Interviewer: The surface this antibody Fv covers is a mostly helical patch on a dynein light chain from Heterotrichida. Residues are numbered sequentially along each chain, with no antibody numbering scheme.

The target sequence is: MAADLSGVDYKKLTQGKTINKFSDMQAEVMNEAIEIVTSTIEKYTKSEALEISDATRFIKEQMDKSFGPSWHVCIGEGYSFDITSQKQNLLYMYYSGIYAILLWKC

The starting design is: VH: EVQLVESGGGLVQPGGSLRLSCAASGFTISDGWMHWVRQAPGKGLEWVASIEPSSGSTYYADSVKGRFTISADTSKNTAYLQMNSLRAEDTAVYYCARVEYDSNGAPRSGFAYWGQGTLVTVSS VL: DIQMTQSPSSLSASVGDRVTITCRASQSVLRRLAWYQQKPGKAPKLLIYSASKLQSGVPSRFSGSRSGTDFTLTISSLQPEDFATYYCQQDVDYPFTFGQGTKVEIK

Predicted structure:
């Protein structure tokens, strides 16, 4: 599934705000996944710099704990993707206008 | 039916060693994690160690690192806790514990299954 | 390490009372918070998992709730068999940690 990034103004994101770019998750699952992402980024942000590899690992661990294995996680500041996921197991979101986070389960 | 049975507790002098066993039935230990939790007399609960037998991954409480080793024998469906350089503060009832996994293979929070506990007393 | 601070450390209550016990995490534990009941000489018994979900075989008078890092166990109408010590526990990150316990005694 390719991400649609058109029309989104990432400069409007501030101070820990999130934007759900798209997801096919059920609402309860999506809300928990967003919480996992946001709490992890807060946990691994030191002196205003995110420890990206540690955050990525921890998000995967918590997704596996919450919903069962095997989740995949990608975090970066800009990228495109084309992936295939199981139904209802995809979330693409932004955090703070800086980080794009992709969660999926094959 | 899930069952956990600890054994191997007893009286030991400081500096000594003891090996605890946790025999599991009703599930296969390599399908998840096994845990040890202890409780000193009249005190609260303290997590001690965890193992994922399928990967060999382990974690330890700081109070036991370097002295205790958790292991598993999947052919006997049994977890072990090797305790070396024992101290008086290690005196406790030791419980073997496991979480419940849902139909998606996700671990629920908390330990749904506990053994009866085995007492370890470390004294002169 | 994540500290779990439980309050009160003890309380006295009568049969039929509504009892509330709280547990505060020093950082986010998401919903990975469990409540246990323990009676003397017995292993802990899981009551509530995932902050608010009732474990199978546990009476419906027990309930759990979450507000951020604050968690509450409620017994809606205390029964004679509910006099015990209660513990909360997080398992979001190692080391897994328990609250120090709340002893519920007969008034």
């Amino acid at each position: 599934m390719a991400a649609d990034l058109s029309g989104v103004d990432y400069k409007k994101l501030t101070q820990g705000k999130t934007i759900n770019k798209f997801s096919d998750m059920q609402a309860e699952v999506m809300n928990e996944a967003i919480e996992i992402v946001t709490s992890t980024i807060e946990k691994y942000t030191k002196s205003e710099a995110l420890e990206i590899s540690d955050a990525t690992r921890f998000i995967k661990e918590q997704m596996d704990k919450s919903f069962g294995p095997s989740w995949h996680v990608c975090i970066g500041e800009g990228y495109s993707f084309d992936i295939t996921s199981q139904k209802q197991n995809l979330l693409y979101m932004y955090y703070s206008g800086i980080y794009a986070i992709l969660l999926w389960k094959c | 039916e899930v069952q956990l049975v600890e054994s191997g507790g007893g009286l030991v002098q400081p500096g000594g060693s003891l090996r605890l066993s946790c025999a599991a039935s009703g599930f296969t230990i390599s399908d998840g994690w096994m845990h040890w939790v202890r409780q000193a007399p009249g005190k609260g609960l303290e997590w001690v160690a965890s193992i994922e037998p399928s990967s060999g991954s382990t974690y330890y409480a700081d109070s036991v690192k370097g002295r205790f080793t958790i292991s598993a024998d999947t052919s006997k469906n049994t977890a072990y806790l090797q305790m070396n350089s024992l101290r008086a503060e290690d005196t406790a009832v030791y419980y073997c514990a496991r979480v419940e996994y849902d139909s998606n293979g996700a671990p629920r929070s908390g330990f749904a299954y506990w053994g009866q506990g085995t007492l370890v007393t470390v004294s002169s | 390490d994540i500290q779990m601070t439980q309050s009160p450390s003890s309380l006295s209550a009568s049969v039929g009372d509504r009892v509330t016990i709280t547990c505060r995490a020093s950082q986010s534990v998401l919903r990975r918070l469990a409540w246990y009941q323990q009676k003397p000489g017995k292993a802990p018994k899981l009551l509530i998992y995932s902050a608010s979900k009732l474990q199978s075989g546990v009476p419906s008078r027990f309930s759990g709730s979450r507000s951020g890092t604050d968690f509450t166990l409620t017994i809606s109408s205390l029964q004679p068999e509910d006099f015990a010590t209660y513990y909360c526990q997080q398992d979001v990150d190692y080391p897994f940690t328990f609250g120090q316990g709340t002893k519920v005694e007969i008034k």

What does that patch offer?

Designer: One helical stretch of the target presents Glu32, Glu35, Ile36, Ser39 and Lys43. Another presents Phe58, Gln62, Asp64, Lys65, Ser66 and Phe67, followed by Gly68 and Pro69 in a loop. Charged and greasy side chains sit close together, and VL supplies most of the contacts. Every complex here is a model, and every binding outcome is a prediction drawn from it.

Interviewer: Each round is compared with the best design so far, the parent sequence. What does VH proline 107 to arginine do?

Designer: Computed binding goes down sharply. The proline, in CDR-H3, rests against the target's Lys65, whereas the arginine variant cannot be placed reliably. A positive charge beside that lysine may be repelled.

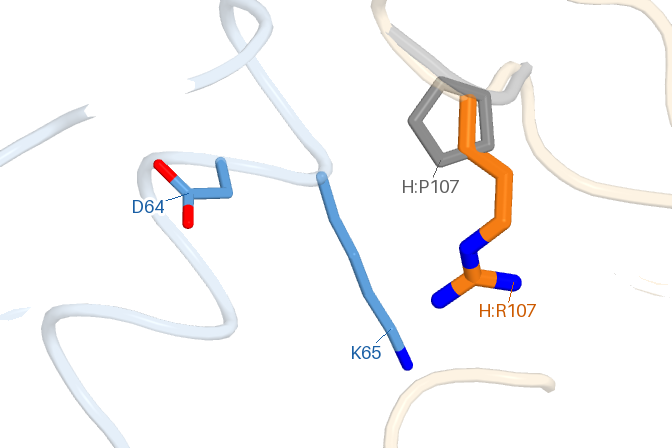
VH proline 107 to arginine is laid onto the parent's pose near Asp64 and Lys65, with the old side chain gray, the new one orange and target residues blue. Here and below, any dashes link polar atoms that lie close in one sampled model; the text follows the consensus of the predictions, so the two can differ.

Interviewer: And VL aspartate 93 to tyrosine?

Designer: That is expected to reduce affinity greatly. This CDR-L3 aspartate forms a salt bridge with the target's Lys43 and lies against Phe58. Tyrosine leaves no dependable model, but it removes the charge and adds a bulky ring, and both could matter.

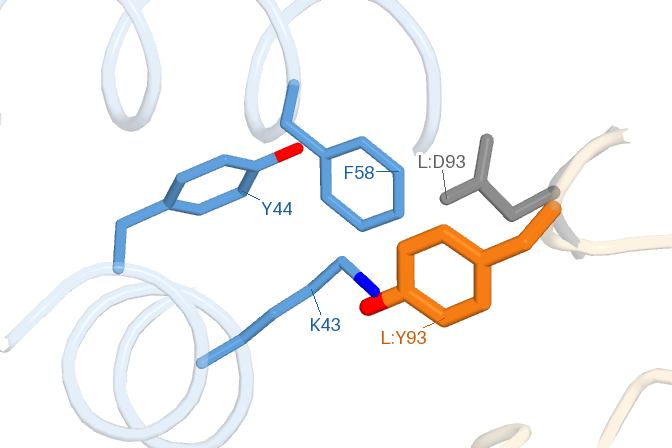
VL aspartate 93 to tyrosine is laid onto the parent's pose beside target Lys43, Tyr44 and Phe58.

Interviewer: What about VL leucine 30 to valine?

Designer: Predicted binding is much weaker. From CDR-L1, the leucine reaches the target's Glu35, Ile36 and Gln62. With valine the binder's position becomes uncertain. Valine branches right next to the backbone, which might sit badly in this loop, though no contacts are available to confirm that.

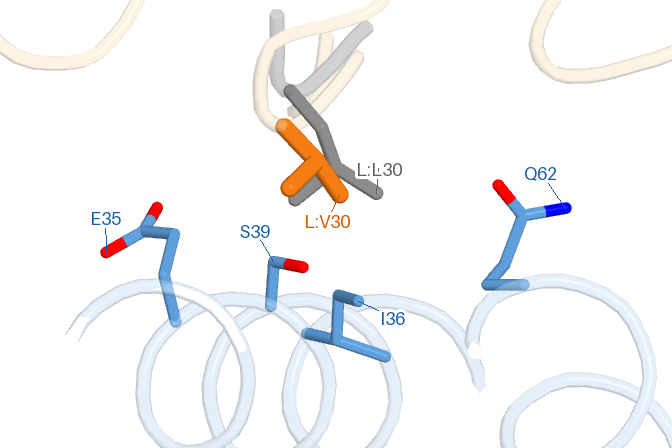
VL leucine 30 to valine is shown with target Glu35, Ile36, Ser39 and Gln62.

Interviewer: How does VL phenylalanine 96 to tyrosine fare?

Designer: Computed binding goes up, and the replacement enters the parent sequence. This CDR-L3 ring only grazes the target's Lys65, both before and after. The added hydroxyl may make a more hospitable neighbor for a lysine, but the contacts in this round do not explain the gain.

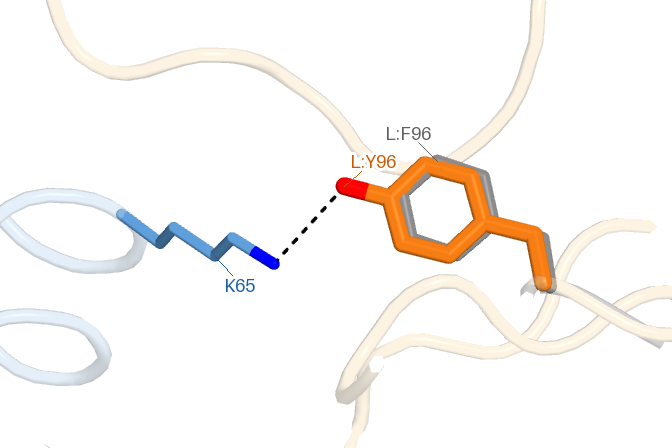
VL phenylalanine 96 to tyrosine is shown beside target Lys65.

Interviewer: What happens with VH asparagine 104 to phenylalanine?

Designer: Predicted binding is weaker. Either side chain at this CDR-H3 position just brushes the target's Phe67, Gly68 and Pro69. The ring finds no real packing, so it may simply leave greasy surface exposed where a polar group was comfortable.

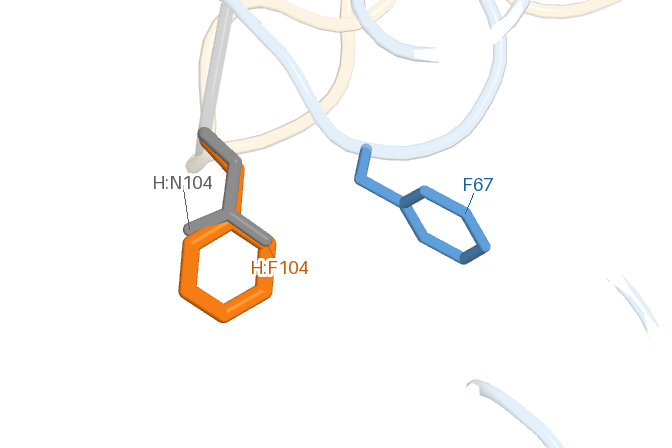
VH asparagine 104 to phenylalanine is shown near target Phe67.

Interviewer: And VL valine 92 to methionine?

Designer: A large drop in affinity is expected. The backbone of this CDR-L3 valine hydrogen-bonds to the target's Gln62 and Lys65. Methionine keeps the bond to Lys65 and presses against Phe58 and Gln62, but the bond to Gln62 disappears, and VL Leu30 loses its contact with that residue too. The longer side chain seems to gain packing by disturbing its neighbors.

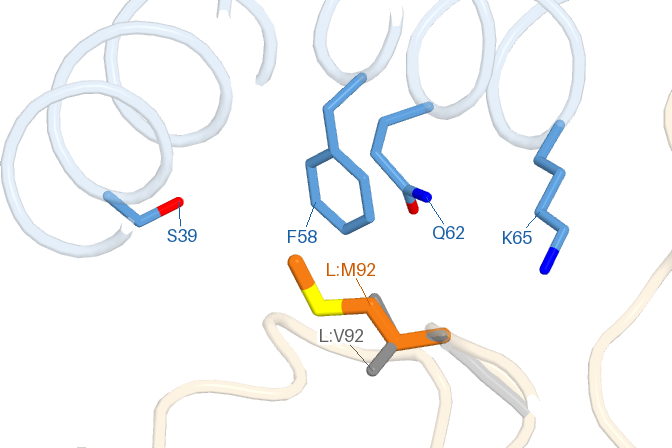
VL valine 92 to methionine is shown among target Ser39, Phe58, Gln62 and Lys65.

Interviewer: What comes of VH proline 107 to glutamine?

Designer: It is expected to enhance affinity, so it joins VL Tyr96 in the parent sequence. Where proline only leans on the target's Lys65, glutamine makes a backbone-to-backbone hydrogen bond with it. Proline lacks an amide hydrogen and restricts the loop, so replacing it plausibly allows that pairing. Arginine frees the backbone too, which suggests that the neutral side chain also matters.

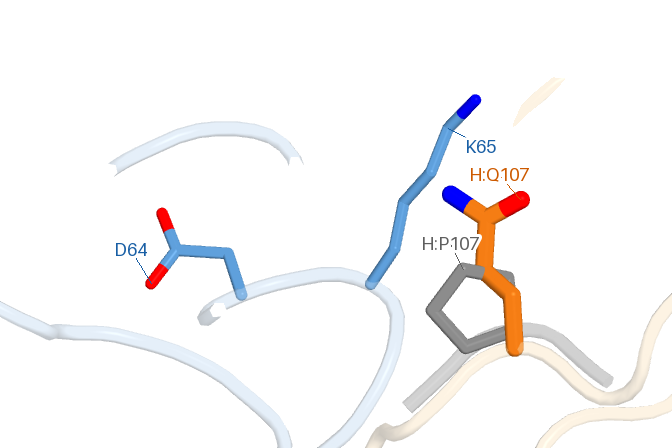
VH proline 107 to glutamine is shown with target Asp64 and Lys65.

Interviewer: Nearby in that loop, what does VH glycine 105 to alanine do?

Designer: Computed binding falls steeply. The glycine skims the target's Asp64, Gly68 and Pro69, and the alanine variant settles into no trustworthy pose. Such light contacts do not account for the loss. Glycine can adopt backbone angles that most residues resist, and the loop may need them.

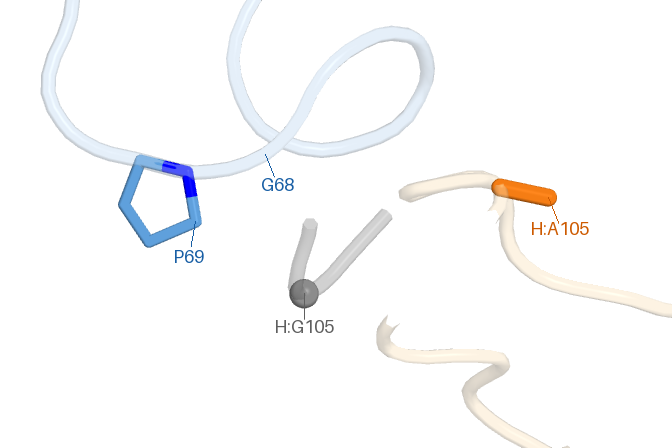
VH glycine 105 to alanine is laid onto the parent's pose near target Gly68 and Pro69.

Interviewer: What about VL aspartate 93 to phenylalanine?

Designer: Predicted binding is weaker than the parent's. The ring lies against the target's Lys43 and Phe58, but the salt bridge to Lys43 is gone. Taken with the tyrosine result, this suggests that aromatic packing does not make up for the lost charge pair.

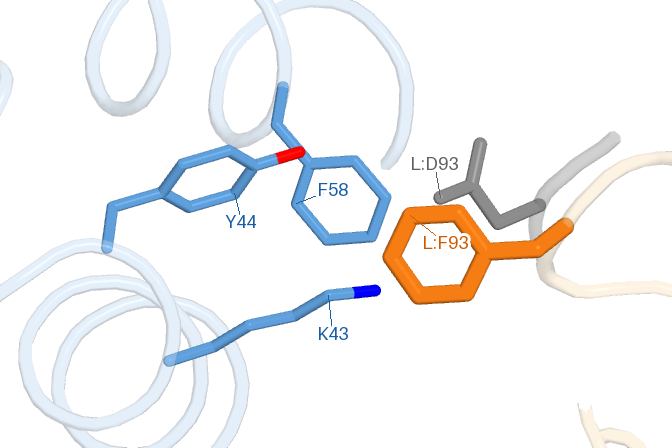
VL aspartate 93 to phenylalanine is shown with target Lys43, Tyr44 and Phe58.

Interviewer: And VL leucine 30 to asparagine?

Designer: Computed binding is about the same, and the parent sequence stays. Asparagine still meets the target's Glu35, gives up Ile36 and Gln62, and hydrogen-bonds to Ser39. VL Arg32 also gains a hydrogen bond to the target's Ser66. The new polar contacts may offset the lost packing.

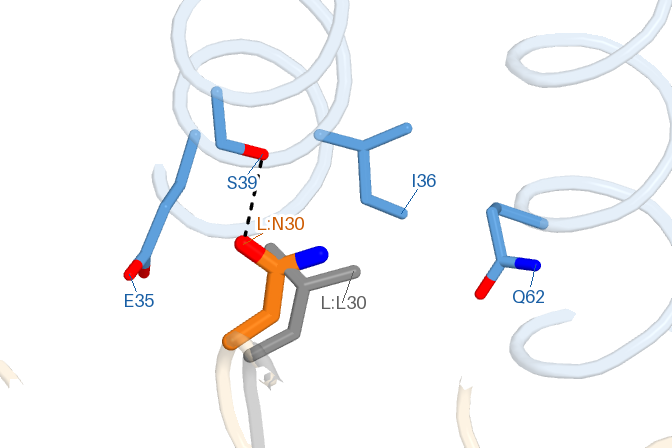
VL leucine 30 to asparagine is shown with target Glu35, Ile36, Ser39 and Gln62.

Interviewer: What does VH serine 57 to threonine do?

Designer: Expected affinity is essentially unchanged. Neither residue at this CDR-H2 position keeps a steady contact with the target, so the extra methyl group presumably has nothing to act on.

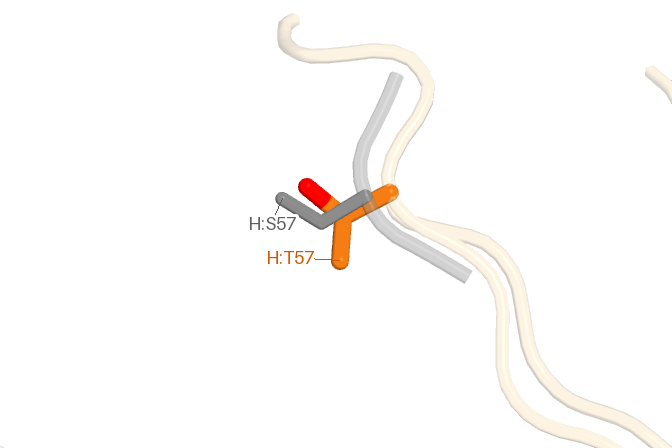
VH serine 57 to threonine is shown with no target residue close enough to draw.

Interviewer: How about VL arginine 31 to tryptophan?

Designer: Predicted binding holds level, so the parent keeps arginine. In CDR-L1, the arginine only glances off the target's Glu32, while tryptophan settles against Glu32, Ile36 and Phe67. The added packing brings no net gain, perhaps because it costs a positive charge near a glutamate.

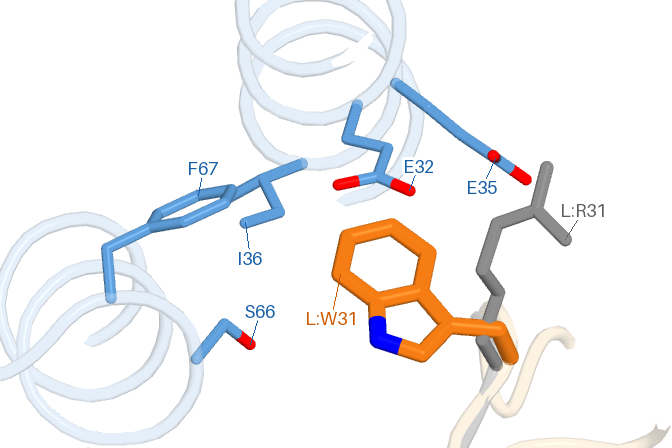
VL arginine 31 to tryptophan is shown with target Glu32, Glu35, Ile36, Ser66 and Phe67.

Interviewer: And VL leucine 30 to alanine?

Designer: Computed binding hardly moves, and leucine stays. Alanine retains only the contact with the target's Glu35, but VL Arg32 again bonds to Ser66, and VL Val92 now packs against Phe58. Those neighbors may compensate. Since alanine and asparagine are both tolerated, valine's trouble looks more like a matter of branching than of lost bulk.

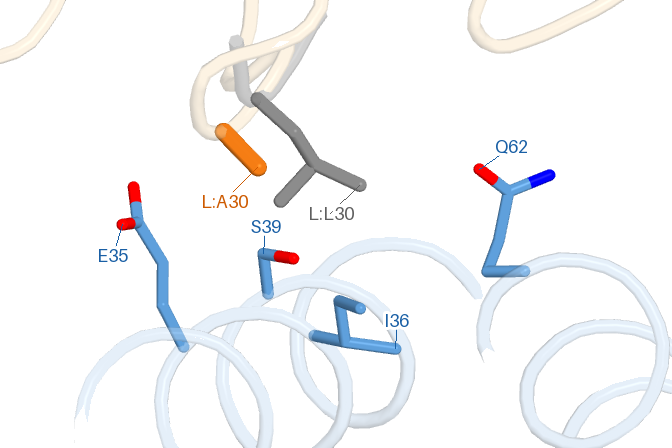
VL leucine 30 to alanine is shown with target Glu35, Ile36, Ser39 and Gln62.

Interviewer: What follows from VH glycine 105 to asparagine?

Designer: Predicted binding is roughly equal, and the replacement is not carried forward. Asparagine makes the same faint contact with the target's Asp64, Gly68 and Pro69. It is larger than alanine, so size alone cannot explain alanine's result. Asparagine adopts glycine-like backbone angles more readily than most residues, which may be why it fits.

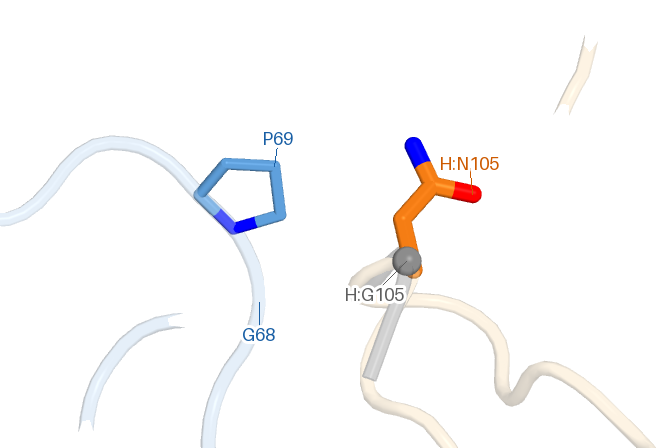
VH glycine 105 to asparagine is shown near target Gly68 and Pro69.

Interviewer: And VH glycine 105 to lysine?

Designer: Predicted binding is far weaker. Glycine's light touch on the target gives way to a complex too uncertain to interpret, even though the target's Asp64 offers an opposite charge nearby. A need for unusual backbone geometry would fit all three replacements here, though it remains an inference.

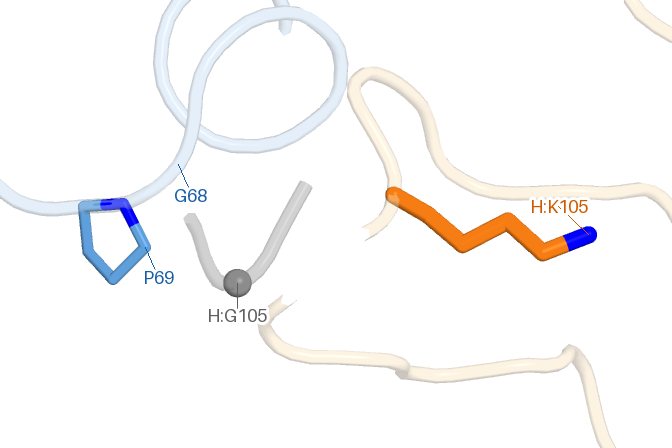
VH glycine 105 to lysine is laid onto the parent's pose near target Gly68 and Pro69.

Interviewer: What about VL valine 92 to aspartate?

Designer: This is expected to reduce affinity. Aspartate preserves the backbone bonds to the target's Gln62 and Lys65 and adds another hydrogen bond to Gln62, so the contacts do not explain the decline. Shielding a charge from water, next to VL Asp91 and Asp93, may cost more than that bond returns.

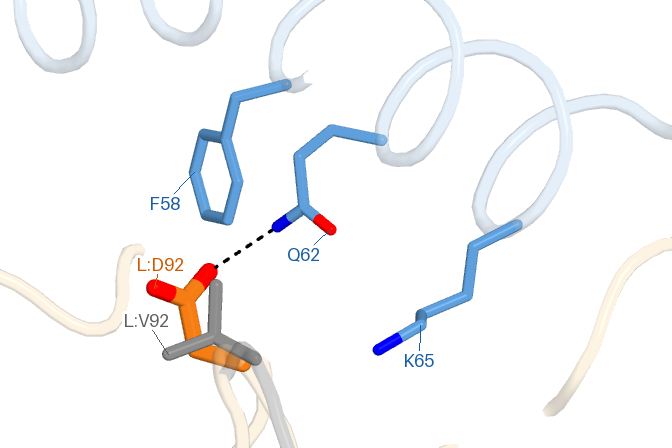
VL valine 92 to aspartate is shown with target Phe58, Gln62 and Lys65.

Interviewer: Which design comes out best overall?

Designer: The one carrying VL phenylalanine 96 to tyrosine and VH proline 107 to glutamine. Its predicted binding is much stronger than the starting design's, and its interface is modeled with confidence. With both replacements present, VL Tyr96 also hydrogen-bonds to the target's Lys65.

Its sequence is: VH: EVQLVESGGGLVQPGGSLRLSCAASGFTISDGWMHWVRQAPGKGLEWVASIEPSSGSTYYADSVKGRFTISADTSKNTAYLQMNSLRAEDTAVYYCARVEYDSNGAQRSGFAYWGQGTLVTVSS VL: DIQMTQSPSSLSASVGDRVTITCRASQSVLRRLAWYQQKPGKAPKLLIYSASKLQSGVPSRFSGSRSGTDFTLTISSLQPEDFATYYCQQDVDYPYTFGQGTKVEIK

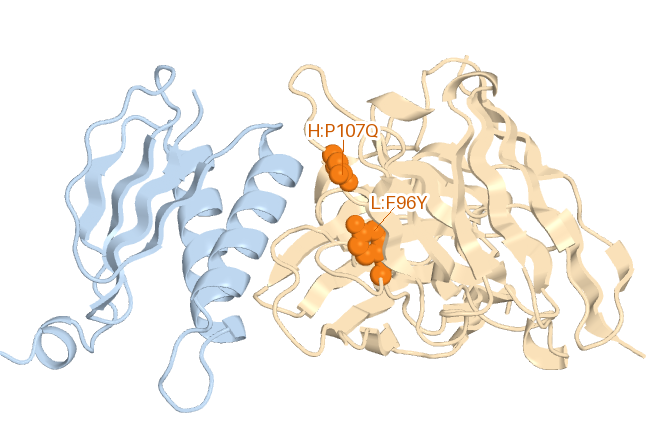
The whole final complex is shown with the target pale blue, the binder pale orange and the side chains that differ from the start as orange spheres.

Interviewer: So what does this target want from a binder?

Designer: The predictions favor hydrogen-bond partners around the target's Lys65: a tyrosine at VL 96, a neutral glutamine at VH 107, and the backbone of VL Asp91 and Val92. They favor compact valine at VL 92, whose backbone also holds Gln62, and aspartate at VL 93 to pair with Lys43. The modeled interface further rests on VL Gln27 bonding to Lys43, framework VL Arg66 pairing with Glu35, VL Arg32 lying against Lys65 despite their like charges, and VH Ala106 packing on Phe67, though no round tests those positions.

VL 30 accepts leucine, asparagine or alanine, and VH 105 accepts glycine or asparagine. The predictions argue against valine at VL 30, methionine or aspartate at VL 92, aromatic rings at VL 93, phenylalanine at VH 104, alanine or lysine at VH 105, and arginine at VH 107. On this surface, they favor satisfying the target's lysines over simply adding bulk.